# Fitting a minibinder to a VOC family protein

The binder covers a stretch of β-strands and adjoining loops on a VOC family protein from Streptosporangiales. Phenylalanine, valine and leucine side chains make a nonpolar patch there, with charged residues close by. The 63-residue minibinder meets this surface with two helices and the loop between them.

Target sequence: MTPHITGREKAAVPDPLGIQALSACISVGDLDACIAWYTQNLGFRLLKLVQFPELGARVAFLTGHSLRLELAEQAEAEPGPRRQDPPRHSVVRGVTQIAFYVTDAESILARARQHGLNVAMDLATVPELGLKAFFVRDPEENLIEFIELTDA

Starting binder: MTEEELRRKLRRMDREERELMDEIDRSPDDDGDDGYSKEELKAVIKRRFRFFKELLREKARRQ

Predicted structure:
């Protein structure tokens, strides 16, 4: 996957790391539910499901929107602590959410409500920052944020 | 788990890994549509096999 950067002439910036892409890897308690959720609601596609019977584990590789997502289920994995709802989601250190930048946050929120998704924070319009954003939870209760940039 | 049990499980995982790599090699090369090249997909799956094999060895040491 190669990230596409558009819209601006870039100053020459050193890139000593040569980062090509980002992938998120999520440990989940119910792999089938999470696969269904990401494919049905966020437009991901299941590329490969790999089983590891010796460990009681399965890993799903999903792709979509030039993004990579791995969902892993392991028999001995335990649930982690639930991340608090926004705006308190950053009071505990760590990865707090996965954020998707979108063109029409209101339309996506309406679709999310129509499909019964768990909305963790309703739409916030932040004119001083030029954005609109809302949060849902996936079936593992991870926070998923949708951000629309309104003044770019 | 015994050393023999560990070796048997690792050999099974090696077979499963080879079969999956062969399956991917036989599939059409779709380098633009799925976010992974064939070689990238093989690599990330092999990485998962490596992690799980090491986890299995660790469990055997704790036995």
């Amino acid at each position: 996957m190669t990230p596409h950067i558009t819209g601006r002439e870039k100053a020459a910036v050193p890139d000593p790391l040569g980062i090509q892409a980002l992938s998120a890897c999520i440990s989940v308690g119910d792999l089938d539910a999470c696969i269904a959720w990401y494919t049905q609601n966020l437009g991901f596609r299941l590329l490969k499901l790999v089983q590891f019977p010796e460990l009681g584990a399965r890993v799903a590789f999903l792709t979509g929107h030039s993004l990579r997502l791995e969902l892993a289920e392991q028999a001995e994995a335990e649930p982690g602590p639930r991340r608090q709802d926004p705006p308190r989601h950053s009071v505990v250190r760590g990865v707090t959410q996965i954020a998707f930048y979108v063109t029409d946050a209101e339309s996506i929120l309406a679709r999310a409500r129509q499909h019964g998704l768990n909305v963790a924070m309703d739409l916030a319009t932040v004119p001083e920052l030029g954005l609109k954003a809302f949060f849902v939870r996936d079936p593992e209760e991870n926070l998923i944020e949708f951000i629309e940039l309104t003044d770019a | 788990m015994t050393e023999e049990e560990l070796r048997r499980k690792l050999r099974r995982m090696d077979r499963e890994e080879r079969e999956l790599m062969d399956e991917i090699d036989r599939s059409p090369d779709d380098d633009g549509d799925d976010g992974y090249s064939k070689e990238e997909l093989k690599a990330v799956i092999k990485r998962r096999f490596r992690f799980f094999k090491e986890l299995l060895r660790e469990k055997a040491r704790r036995q």

All structures and binding changes here come from computation, not experiment. Each mutant is built on the current lead, initially the starting binder, and substitutions always refer to the binder.

## I45V and L55M

Problem: Do I45V and L55M make a better or a worse binder?

Solution: Neither; predicted binding stays comparable. In helix 2, the smaller Val45 still meets target Val50 and Phe61, while Met55 keeps target Leu55 and adds Glu76. Neither substitution is kept.

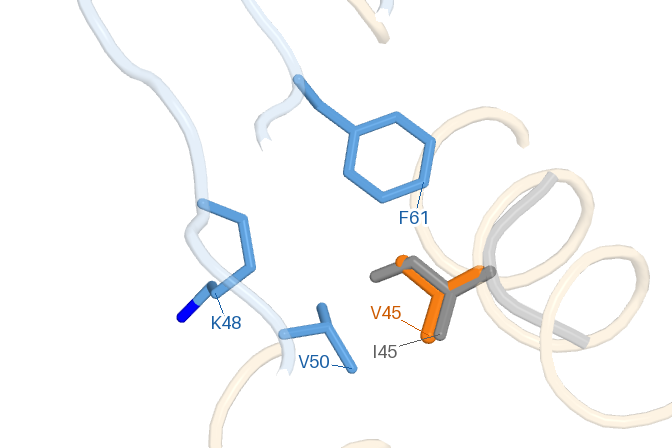
I45V beside target Lys48, Val50 and Phe61, with the old side chain gray, the new one orange and target residues blue. Each close-up shows one of several predicted models, with close polar atoms joined by dashes; the description keeps to bonds found in a majority of the models.

## E16D

Problem: How does E16D change binding?

Solution: It leaves predicted binding as is. Shortening this helix 1 residue removes a close approach to the like-charged target Glu54, but Asp16 only grazes target Pro53. The current lead stands.

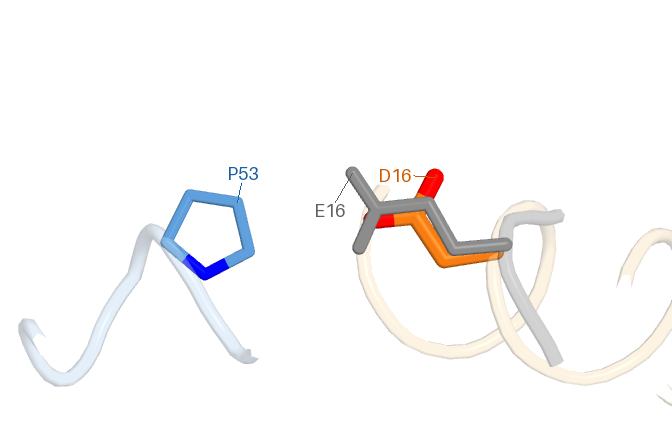
E16D near target Pro53.

## K9E and F52D

Problem: Do K9E and F52D compromise recognition of the target?

Solution: Yes, predicted recognition suffers severely. Binder Lys9 lies against target Glu54, and binder Phe52 against target Phe52, Leu55, Ala57, Val59 and Gln74. The mutant cannot be placed reliably. Charge repulsion and an acid on a nonpolar patch are both plausible causes.

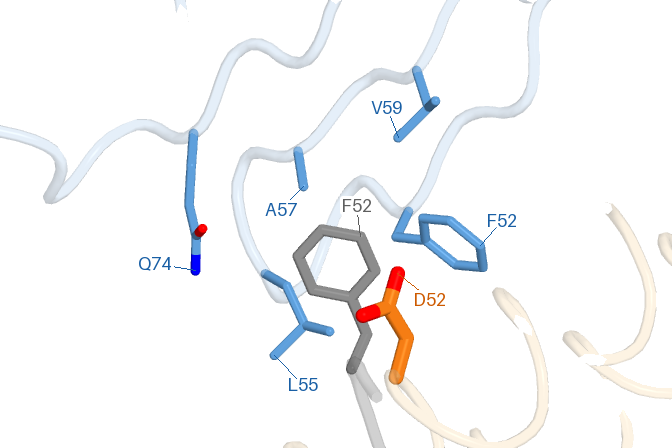
F52D with target Phe52, Leu55, Ala57, Val59 and Gln74.

## E19R and L55M

Problem: Is the mutant with E19R and L55M predicted to bind more strongly?

Solution: Yes, and it becomes the current lead. Position 19 in helix 1 makes no lasting target contact before or after, and Met55 rests on target Leu55 as leucine does. Elsewhere, binder Arg12 gains target Pro53 and binder Ile45 gains target Lys48, while binder Met13 and Leu56 leave target Leu55. These shifts do not clearly explain the gain or credit either substitution.

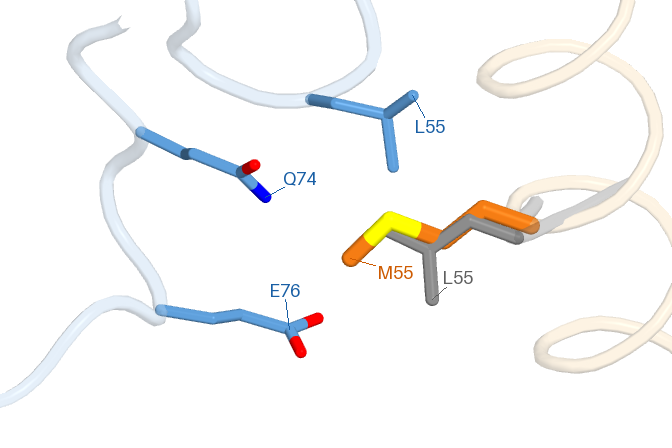
L55M with target Leu55, Gln74 and Glu76.

## D33K and R48F

Problem: Is the binder better or worse with D33K and R48F?

Solution: Neither; it is modelled as comparable and is not kept. Loop residue 33 loses a faint contact with target Arg45. In helix 2, Phe48 gives up arginine's salt bridge to target Glu70 but adds target Cys25 and Phe61, so gain and loss may cancel.

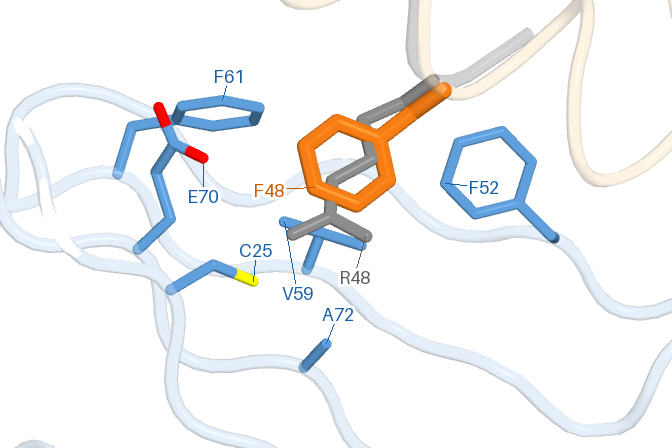
R48F with target Cys25, Phe52, Val59, Phe61 and Glu70.

## I45M and F49N

Problem: What do I45M and F49N do to binding?

Solution: They sharply erode predicted binding. Met45 keeps isoleucine's partners, but Asn49 holds only target Phe52, and both it and binder Leu20 lose target Val50. A small polar amide probably covers this patch poorly, though the pair does not isolate that effect.

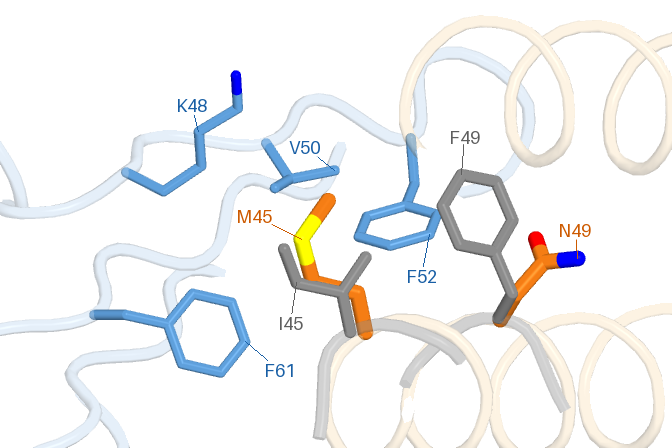
I45M and F49N with target Lys48, Val50, Phe52 and Phe61.

## E23Y and D33Y

Problem: Is recognition compromised by E23Y and D33Y?

Solution: Yes, heavily, in the prediction. Glu23 in helix 1 forms a salt bridge with target Lys48, which Tyr23 merely brushes. Tyr33 only skims target Arg45, Leu47 and Thr63, and binder Leu41 loses target Phe61. Neither ring seems to replace the lost charge pair.

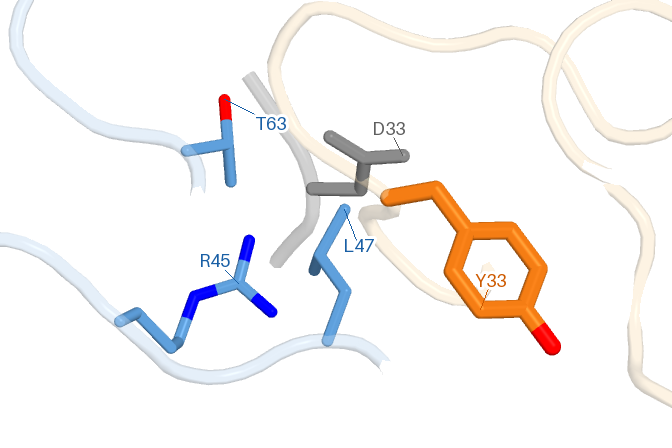
D33Y with target Arg45, Leu47 and Thr63.

## D33I and L41Y

Problem: Are D33I and L41Y expected to strengthen binding?

Solution: No, predicted binding is weaker. Position 41 in helix 2 moves from target Phe61 to Leu47, while Ile33 makes only glancing contacts. Binder Asp34 also loses its salt bridge to target Arg45, suggesting a disturbed fit around the loop.

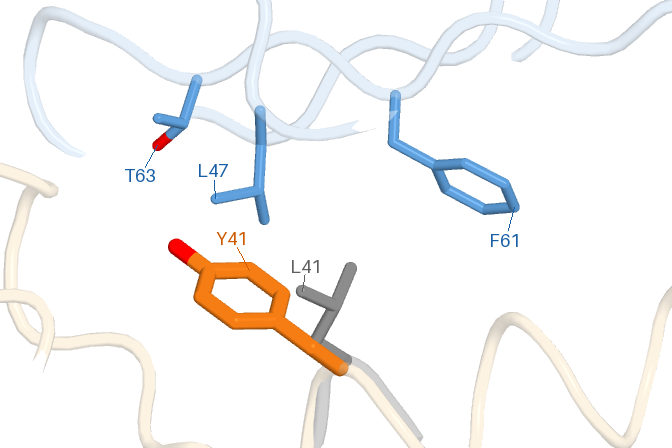
L41Y with target Leu47, Phe61 and Thr63.

## D34E and I45M

Problem: Do D34E and I45M yield a better or a worse binder?

Solution: A worse one, as modelled. The longer Glu34 loses aspartate's salt bridge to target Arg45 and hardly reaches target Thr63 and Ser66. Met45 keeps target Lys48 and Phe61 but loses Val50. Either loss could matter.

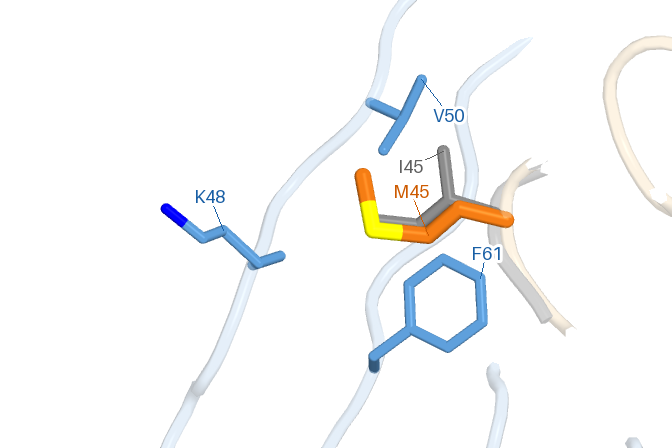
I45M with target Lys48, Val50 and Phe61.

## F49M and L56K

Problem: How does binding respond to F49M and L56K?

Solution: Predicted binding falls steeply. In the current lead, Phe49 covers target Val50 and Phe52, and binder Leu56 lies against target Glu54. No dependable bound arrangement emerges for the mutant, so the missing ring is only a suspect.

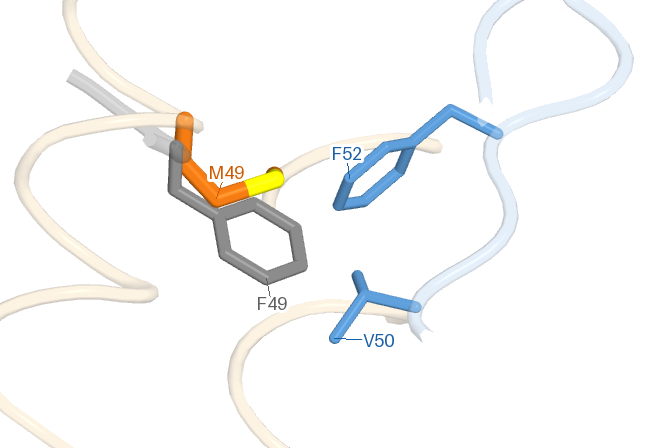
F49M with target Val50 and Phe52.

## S27M

Problem: Does S27M impair recognition?

Solution: No, computed recognition is essentially unaffected. Loop residue Ser27 has no stable target partner, and methionine just grazes target Lys48. A new backbone hydrogen bond between binder Asp33 and target Ser66 brings no clear gain, so serine stays.

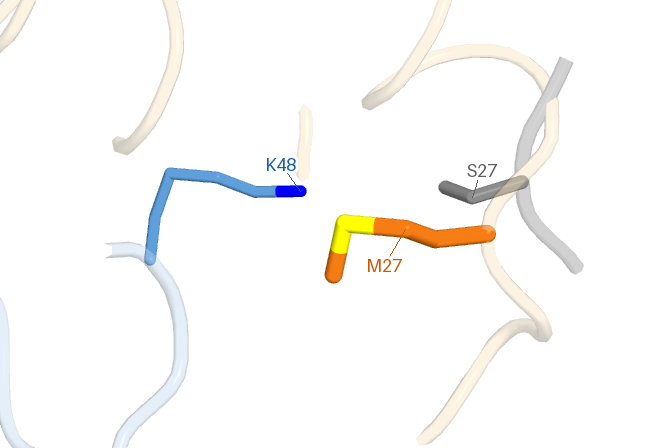
S27M near target Lys48.

## L41I and L56Y

Problem: Is stronger binding predicted with L41I and L56Y?

Solution: No, it is predicted to be far weaker. The original leucines meet target Phe61 and Glu54, respectively. Altered branching or added bulk might spoil the fit, but the mutant's placement is too uncertain to tell.

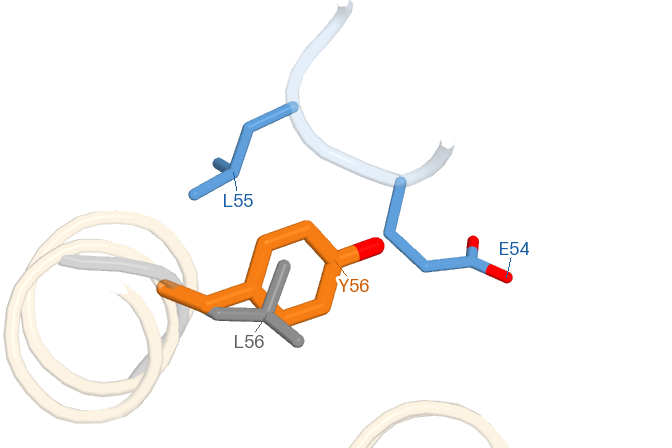
L56Y with target Glu54 and Leu55.

## K59R

Problem: Does K59R turn this into a better or a worse binder?

Solution: Neither; the prediction is comparable, and lysine stays. Near the end of helix 2, arginine turns a faint contact with target Glu76 into a salt bridge. Competition from water may limit its value.

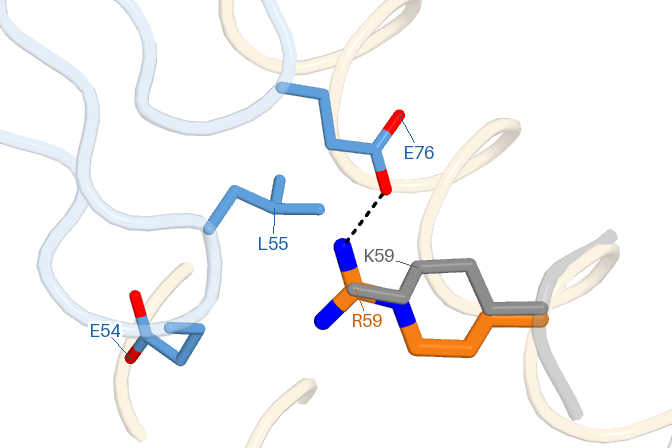
K59R with target Glu54, Leu55 and Glu76.

## L20F

Problem: What effect does L20F have on binding?

Solution: Modelled binding stays about the same. In helix 1, Phe20 keeps leucine's contact with target Val50 and adds target Lys48. Leucine seems sufficient and is retained.

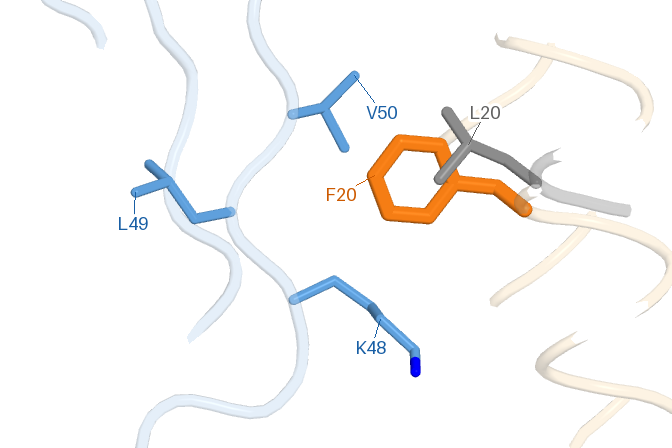
L20F with target Lys48, Leu49 and Val50.

## R48W

Problem: Does R48W compromise recognition?

Solution: No, predicted recognition improves, making this the current lead. Trp48 keeps target Phe52 and Val59, adds Cys25, Phe61 and Ala72, and replaces the salt bridge to target Glu70 with a hydrogen bond. Its broad ring carries an NH donor that phenylalanine lacks, which may explain why the earlier R48F mutant only breaks even.

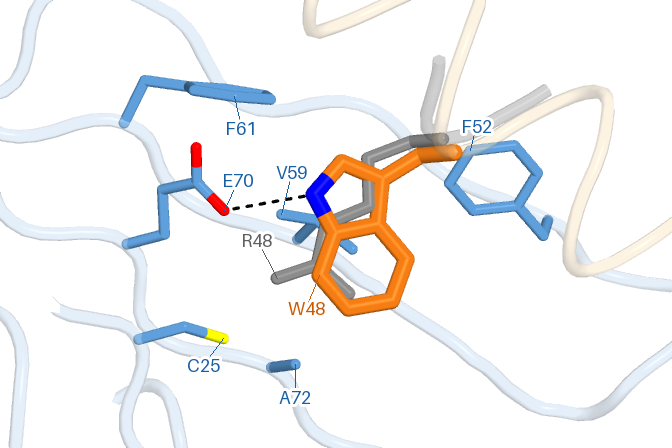
R48W with target Cys25, Phe52, Val59, Phe61, Glu70 and Ala72.

## D33K

Problem: Is the D33K mutant predicted to bind more strongly?

Solution: No, it appears comparable and is not kept. Binder Asp33 now forms a hydrogen bond with target Ser66, which lysine only brushes. Binder Asp34 gains target Gly64, while binder Phe52 loses target Gln74.

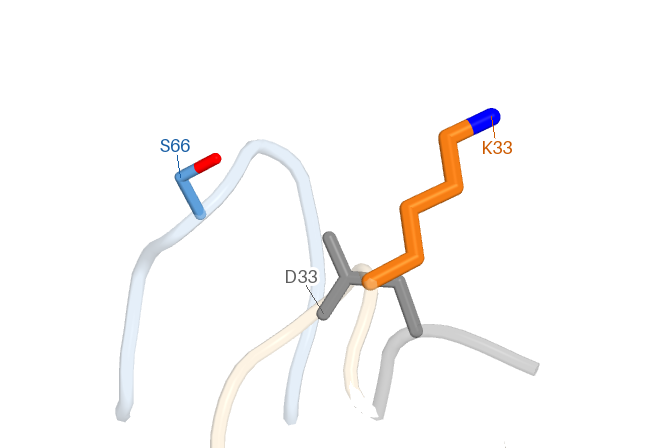
D33K near target Ser66.

## E40K and F49R

Problem: Do E40K and F49R leave the binder better or worse?

Solution: Worse, by prediction. Reversing the charge at position 40 in helix 2 removes the salt bridge to target Arg68. Arg49 keeps target Phe52 but loses Val50. Both the charge pair and the nonpolar cover may contribute.

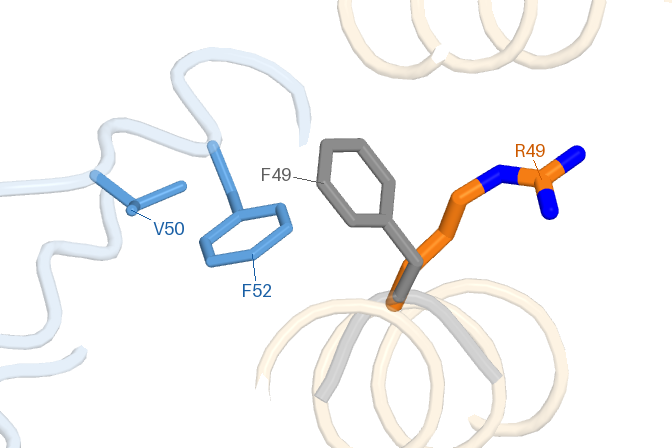
F49R with target Val50 and Phe52.

## D33K and V44A

Problem: How do D33K and V44A together change binding?

Solution: They boost predicted binding, and both are kept. In helix 2, Ala44 touches target Phe61 as valine does. Lys33 bonds to target Ser66 through a backbone hydrogen bond, binder Asp34 gains backbone bonds to target Gly64 and Ser66, and binder Tyr36 reaches target Phe61. Since D33K alone changes little, V44A appears to matter, alone or with it, perhaps by letting the loop settle closer.

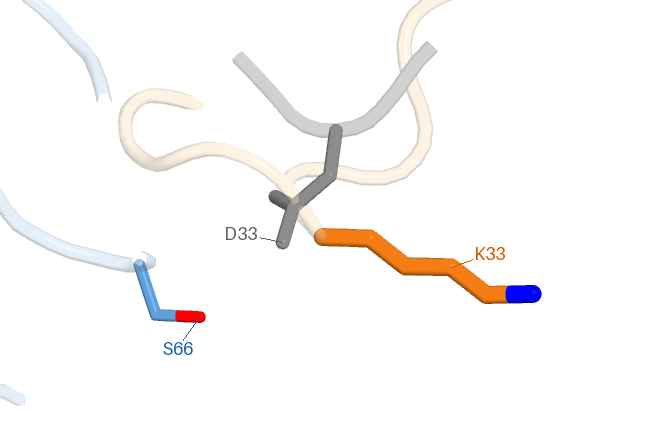
D33K beside target Ser66.

## The final design

The best design carries E19R, D33K, V44A, R48W and L55M. It is predicted to bind far better than the start, with a confidently modelled interface.

Final binder: MTEEELRRKLRRMDREERRLMDEIDRSPDDDGKDGYSKEELKAAIKRWFRFFKEMLREKARRQ

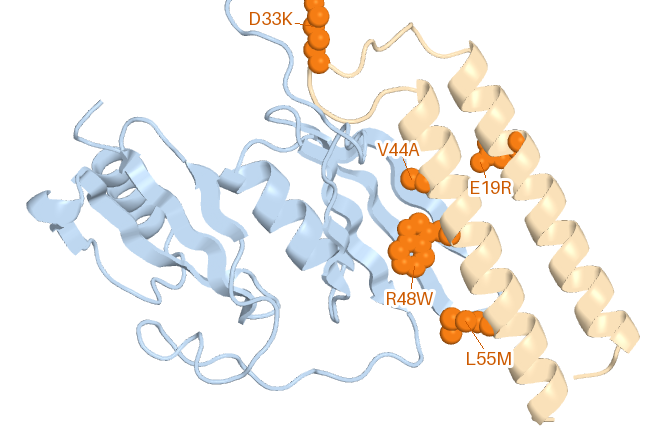
The whole final complex, with the target pale blue, the binder pale orange and side chains that differ from the start as orange spheres.

## What this target wants

The predictions favor a nonpolar face on helix 2, with binder Leu41, Ile45, Phe49 and Phe52 covering the patch around target Val50, Phe52 and Phe61. They favor tryptophan at position 48, combining broad packing with a hydrogen bond to target Glu70, and small alanine at 44, at least alongside Lys33.

Around this core, the favored designs keep binder Glu23, Asp34 and Glu40 paired with target Lys48, Arg45 and Arg68, respectively, and the loop hydrogen-bonded to the target. Extra contact from binder positions 20, 27 or 59 brings no clear predicted benefit.

The predictions argue against putting polar or charged residues in place of binder Phe49 or Phe52, breaking those three charge pairs, or replacing binder Leu41 or Leu56. Even methionine at 49 appears in a much poorer mutant. Each warning rests on paired substitutions, so individual blame remains uncertain.